# Editing a nanobody against a DUF2630 family protein

The nanobody covered a mostly helical surface on a DUF2630 family protein from Actinomycetota. A tryptophan lay at the heart of this patch, with leucines and a loop tyrosine to one side and an arginine and aspartates to the other.

Target sequence: MTVTQIHEEIEQTSERRTKLWNSLSHGYDPRVAAELKRLSDRLDQLWDEERTLKAALRFGDRDQIVARARVEERLERAA

Starting nanobody, numbered sequentially along the chain: EVQLVESGGGQVETGGSLRLSCQASGSFSSSDEVAWFRQRPGKEREFVATISSRGGAATYGSSVKGRFTISRDNAKSTVYLQMNSLKPEDTAVYYCYAFSNGYASWGQGTQVTVSS

Computed backbone of the complex, before any changes:
């Protein structure tokens, strides 16, 4: 997943979590509570993935910069 | 049976800040889901904020996003709500709510009054 895709899923999951939390104000529902637990765990996973991806992009930024420079050099010479 | 006690409510002027605390009589475990709710005069209880059991994911109601911050200290069995830029519309009784496997519990509530 990209950072953008991770943030989109975080937002959608957070919106669903908000709606489910509101429904519990009227009484405990074990099905809603179980879903909230799953969403909470998923959000923690998504933030863990974002941290991992950002660390990889720091190392991959160097590799991507080198790859882009090589492509740009070839295009400049071919023009 | 976990009992929840809210504290930190009071009266404050518009634009002011308050910090609420919710302390559990036992301890919050990594599996406990915790949220703040509020009940404004003449309204139903509404969701304010929640934080994941590991503290990595906070979610807010649209009316408080950007002004309130929820945080969690599992070592102290306490969840906090930092309320900044308070408005008269934030006047309410604020409740802590927690659930885990086999239980759910409301706190008694703490009154927040924001004067104009």
């Amino acid at each position: 997943m990209t950072v953008t895709q991770i943030h989109e899923e975080i937002e959608q999951t957070s919106e669903r979590r908000t709606k489910l939390w509101n429904s519990l104000s009227h009484g405990y529902d074990p099905r809603v509570a179980a879903e909230l637990k799953r969403l909470s765990d998923r959000l923690d996973q998504l933030w863990d993935e974002e941290r991992t991806l950002k660390a990889a992009l720091r190392f991959g930024d160097r590799d991507q910069i080198v790859a882009r420079a090589r492509v740009e050099e070839r295009l400049e010479r071919a023009a | 049976e976990v009992q929840l006690v809210e504290s930190g409510g009071g009266q404050v002027e518009t634009g002011g800040s308050l910090r609420l605390s919710c302390q559990a009589s036992g301890s919050f475990s990594s599996s406990d889901e915790v949220a703040w709710f509020r009940q404004r005069p003449g309204k139903e209880r509404e969701f304010v904020a929640t934080i994941s059991s590991r503290g990595g994911a906070a979610t807010y109601g649209s009316s408080v996003k950007g002004r309130f911050t929820i945080s969690r200290d599992n070592a102290k069995s306490t969840v906090y709500l930092q309320m900044n830029s308070l408005k008269p519309e934030d006047t309410a009784v604020y409740y802590c709510y927690a659930f885990s496997n086999g239980y759910a519990s409301w706190g008694q509530g703490t009154q927040v009054t924001v004067s104009s």

All structures and binding outcomes here were computed, and none was checked by experiment. Each step edited the current lead, the best design up to that point, and was compared with it.

## Step 1: S31->N

Binder S31, in CDR1, only grazed target K37. Under S31->N, predicted binding was about the same. The longer asparagine rested against K37, but this peripheral contact apparently added little, and the starting design remained the lead.

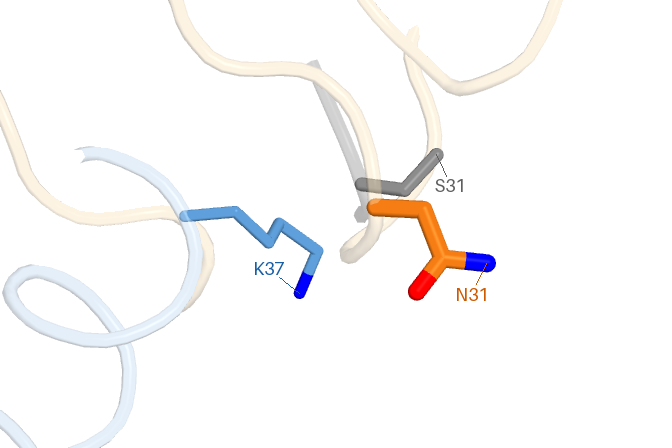
S31->N beside target K37, with the old side chain gray, the new one orange and target residues blue. Throughout, dashed lines are the polar contacts of just the one model drawn; some don't hold up in repeat predictions, and the text doesn't count them.

## Step 2: S52->A and R54->W

In CDR2, S52 hydrogen-bonded to target D44, and R54 formed salt bridges with target D44 and D48. The model said that S52->A with R54->W weakened the interface.

Alanine hardly reached D44, while tryptophan lay against target D41 and D44 without offering a charge. Losing polar partners for this acidic patch probably hurt, though neither edit could be blamed alone. Both were dropped.

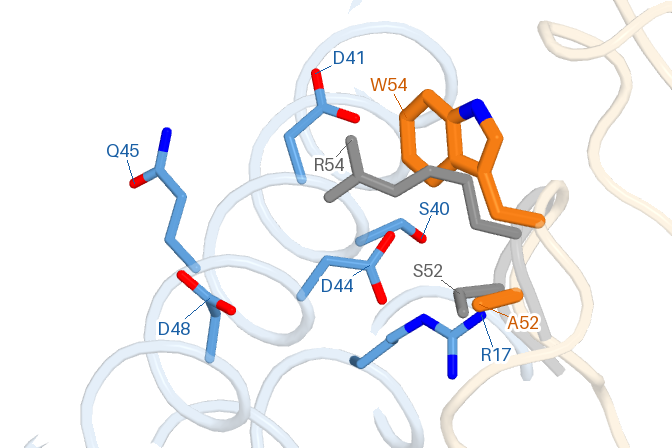
S52->A and R54->W near target D41, D44 and D48.

## Step 3: T50->W and S52->H

T50, in CDR2, sat against target R17 and W21 and hydrogen-bonded to W21, while S52 bonded to target D44. After T50->W and S52->H, the binder showed a loss in predicted affinity.

The tryptophan extended to target S40 and L43, and the histidine touched S40 and D44, but both original hydrogen bonds vanished. The added bulk seemed a poor trade for them, and the pair was discarded.

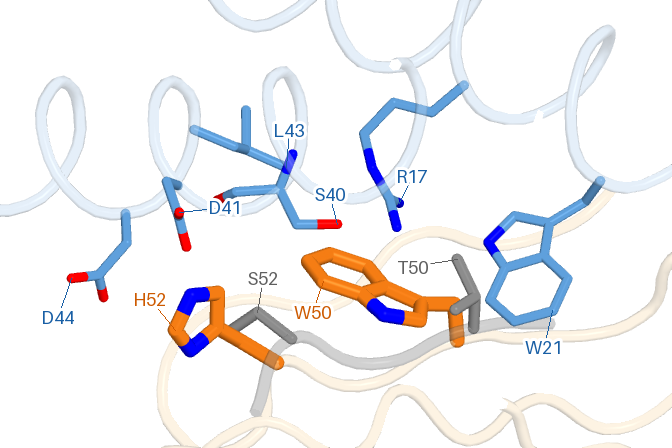
T50->W and S52->H among target R17, W21, S40, L43 and D44.

## Step 4: T59->Q

T59, in CDR2, lightly brushed target S14, R17 and T18. The prediction suggested that T59->Q made the nanobody a more potent binder.

Glutamine settled against S14 and R17 and hydrogen-bonded to R17, plausibly helped by its longer polar side chain. Binder S53 also gained a hydrogen bond to target S40, although binder A57 lost its backbone bond to R17. This design became the current lead.

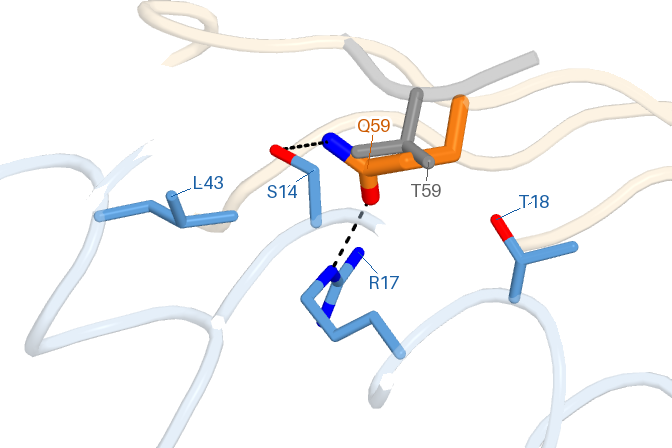
T59->Q beside target S14, R17 and T18.

## Step 5: R54->T

Binder R54 paired with target D44 and D48 and also made a backbone hydrogen bond to D44. Following R54->T, predicted affinity decreased sharply.

Threonine hydrogen-bonded to D44 but could not form salt bridges, and neighboring S53 lost its bonds to target S40 and D44. Together with step 2, this suggested that a long, positive side chain helped hold CDR2 on the acidic patch. Arginine stayed.

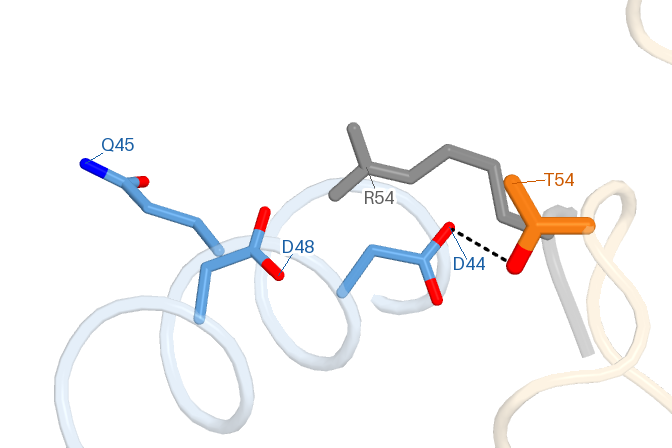
R54->T near target D44, Q45 and D48.

## Step 6: Q59->V

Binder Q59 contacted target S14 and hydrogen-bonded to target R17. Under Q59->V, modelled binding was far worse.

Valine touched S14 and T18 of the target but had no polar group for R17. Binder S53 and G56 also lost backbone bonds to target D44. A purely nonpolar side chain seemed ill suited to this polar spot, and the lead kept glutamine.

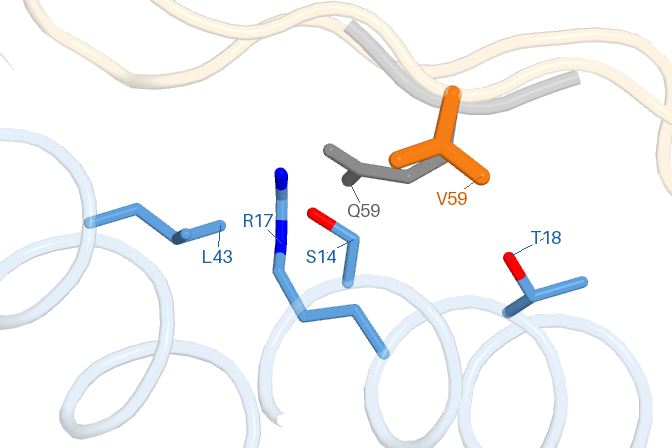
Q59->V beside target S14, R17 and T18.

## Step 7: T50->R

In the current lead, T50 hydrogen-bonded to both R17 and W21 of the target. The model said that T50->R greatly weakened the interface.

It could not place the binder reliably, so there were no new contacts to interpret. Arginine may have crowded the site and put a positive charge beside R17. The edit was rejected.

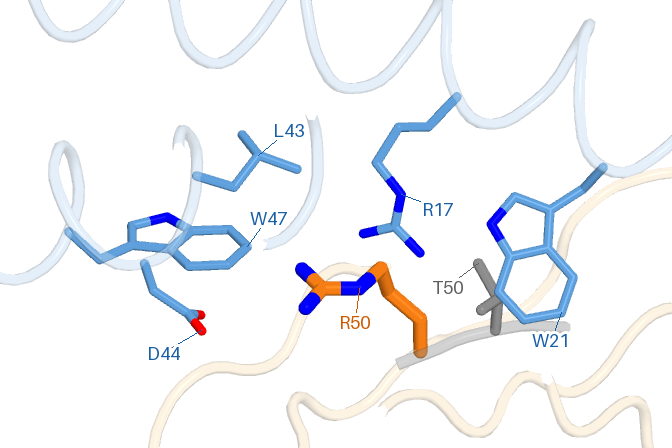
T50->R near target R17, W21, L43 and D44.

## Step 8: E33->T and A35->W

E33, in CDR1, formed a salt bridge with target R17, hydrogen-bonded to S40 and lay against W21 and K37, though close to the like-charged D41. Binder A35 also touched W21. After E33->T and A35->W, the binder showed a large loss in predicted affinity.

No dependable binding arrangement emerged. The lost charge, crowding at W21, or both could have been responsible, and neither edit was kept.

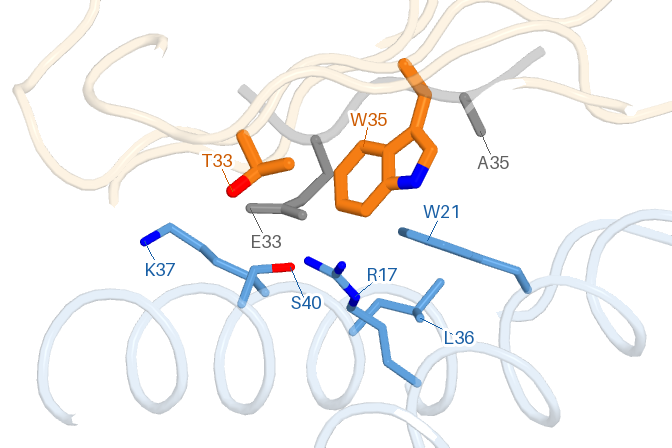
E33->T and A35->W near target R17, W21, K37 and S40.

## Step 9: E33->L

This edit changed E33 alone, where it sat among target R17, W21, K37 and S40. By prediction, E33->L rendered the binder much less potent.

The binding geometry was again uncertain. Leucine is roughly glutamate's size but offers neither charge nor hydrogen bonding, so the polar end of E33 probably mattered despite nearby target D41. Glutamate stayed.

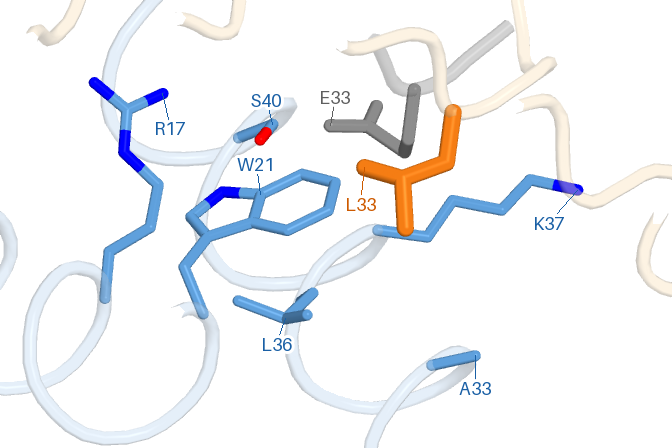
E33->L among target R17, W21, K37 and S40.

## Step 10: F99->W

F99, in CDR3, occupied a hydrophobic patch formed by target W21, Y28, A33 and L36. Predicted affinity fell steeply following F99->W.

The model did not settle on a trustworthy complex. The larger double ring may have exceeded the available space, and the lead was unchanged.

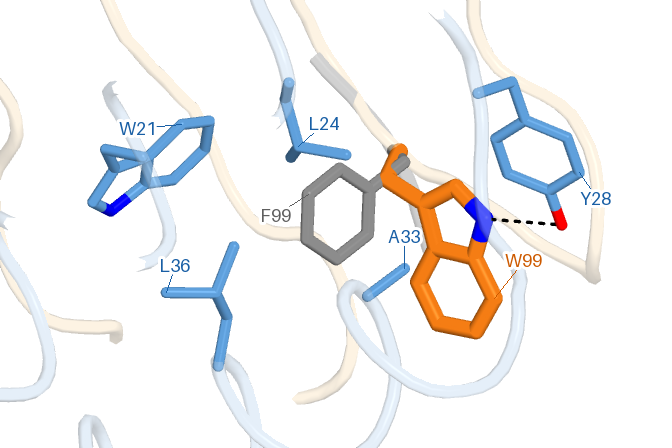
F99->W among target W21, L24, Y28, A33 and L36.

## Step 11: T50->S

Binder T50 lay against target W21 and hydrogen-bonded to it and to R17. Under T50->S, computed binding was worse.

Serine kept the W21 interactions but not the R17 bond, and binder S53 and G56 lost backbone bonds to target D44. Threonine's methyl group may have helped seat the loop. With both larger and smaller replacements faring worse, threonine was retained.

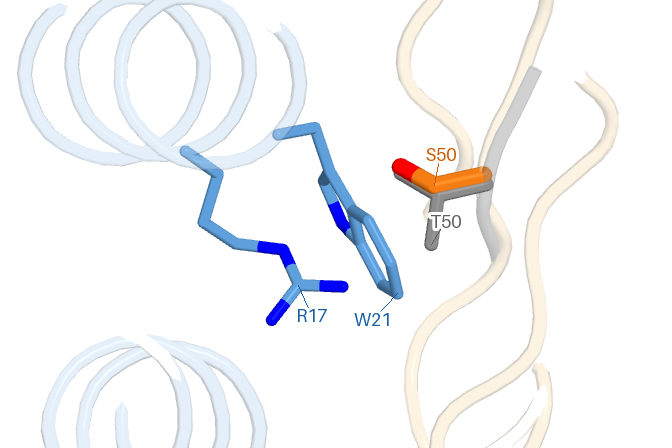
T50->S beside target R17 and W21.

## Step 12: Q59->T and S100->L

Binder Q59 touched target S14 and hydrogen-bonded to R17, whereas S100, in CDR3, had no consistent target contact. The model said that Q59->T with S100->L strengthened the interface.

The restored threonine now bonded to R17 itself, and L100 stayed clear of the target. Binder A57 regained its backbone bond to R17, and binder Y97 bonded to the backbone of target L24, while E33 and T50 lost their polar links to R17.

This became the current lead. It differed from the start only by L100, hinting that leucine acted indirectly, perhaps by shaping CDR3, though its contacts gave no explanation.

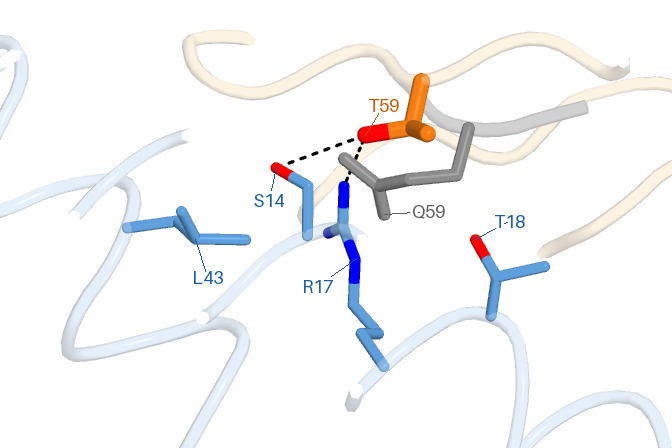
Q59->T beside target S14, R17 and T18.

## Step 13: Y97->A

Y97, in CDR3, lay against target W21 and L24 and hydrogen-bonded to the L24 backbone. After Y97->A, the binder showed a major loss in expected affinity.

Alanine scarcely reached W21, probably leaving a gap where the ring had been. A new backbone bond from binder Y103 to target Y28 did not compensate, and tyrosine stayed.

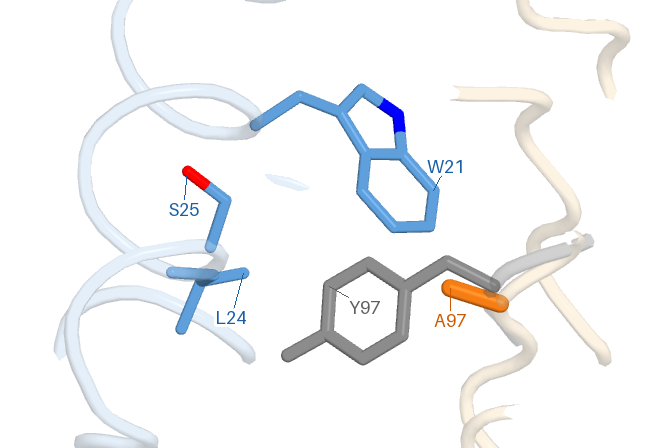
Y97->A near target W21, L24 and S25.

## Step 14: S31->A

Binder S31 still made only glancing contact with target K37. The prediction suggested that S31->A left the binder far less potent.

Alanine had no lasting target contact. Farther away, binder Y97 lost its bond to target L24, and binder W106 left target S25. The local contacts did not explain so large an effect, although asparagine's earlier tolerance hinted that CDR1 preferred a polar residue here. The edit was dropped.

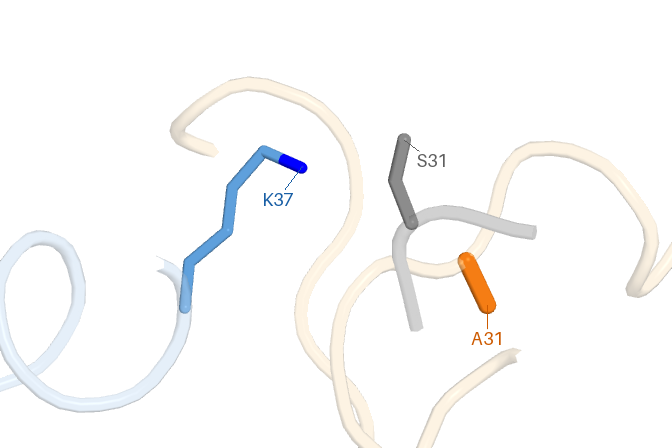
S31->A beside target K37.

## Step 15: V34->F and A57->R

V34, in CDR1, just skimmed target W21. A57, in CDR2, touched target L43 and bonded through its backbone to R17. Following V34->F and A57->R, predicted affinity decreased greatly.

Phenylalanine made no better contact with W21. Arginine touched target I10 and L43, but the backbone bond to R17 disappeared, as did the Y97 bond to target L24. Either larger side chain might have shifted the binder, and both were discarded.

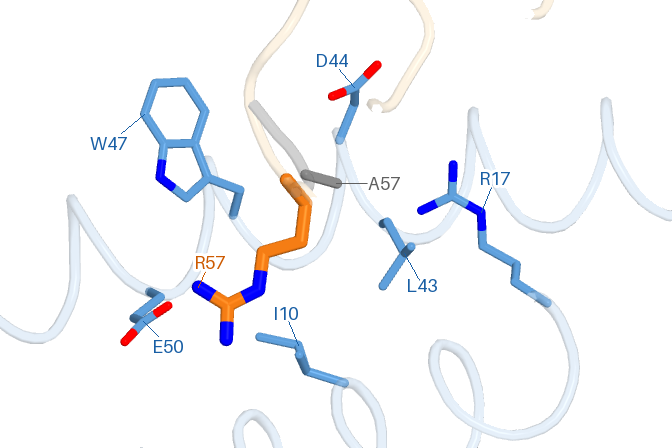
A57->R near target I10, R17, L43 and D44.

## Step 16: F99->L

In the current lead, F99 contacted target Y28 and A33. Under F99->L, predicted binding was better.

Leucine kept those contacts and also reached target W21 and L24. Binder A57 gained contact with target D44, and binder E33 no longer sat close to target D41, although binder G102 lost a backbone bond to Y28. Given the tryptophan result, a smaller, flexible hydrophobic side chain seemed to fit this patch best. The edit was kept.

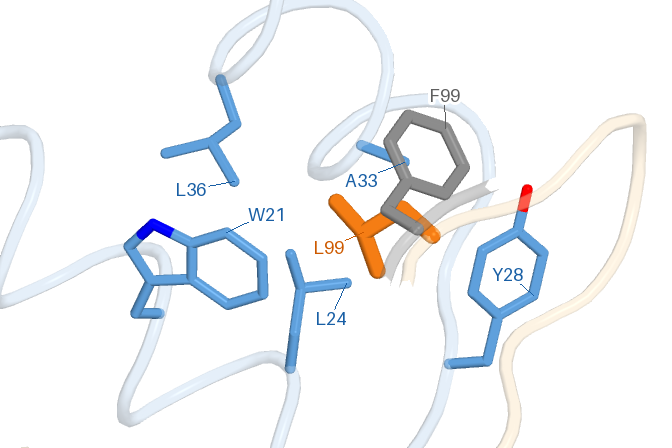
F99->L among target W21, L24, Y28, A33 and L36.

## The final design

The best design came from step 16 and differed from the start by F99->L and S100->L. Its interface was modelled with confidence, and its predicted binding was far better than the starting nanobody's.

Final sequence: EVQLVESGGGQVETGGSLRLSCQASGSFSSSDEVAWFRQRPGKEREFVATISSRGGAATYGSSVKGRFTISRDNAKSTVYLQMNSLKPEDTAVYYCYALLNGYASWGQGTQVTVSS

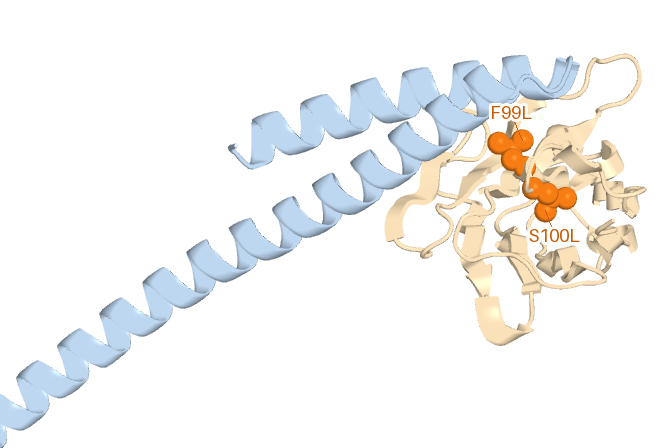
The final complex, with the target pale blue, the binder pale orange and the side chains that differ from the start shown as orange spheres.

## What the predictions favored

Target W21 was the hub, surrounded by binder E33, A35, T50, Y97, L99 and framework residues F37 and F47. On the hydrophobic side, toward target L24 and Y28, the predictions favored tyrosine at 97 and leucine at 99, with L100 behind them away from the target.

On the polar side, they favored glutamate at 33 near target K37 and S40, threonine at 50, and a hydrogen-bonding residue at 59 for target R17. Target D44 was met by binder S52 and the backbone of G56 and A57. Arginine at 54 outperformed its replacements, though it was not among the final model's main contacts.

The predictions argued against extra bulk at 50 or 99, removing the ring at 97, and nonpolar replacements at 31, 33 or 59. Overall, they favored well-fitted side chains around W21 and preserved polar partners on its flank.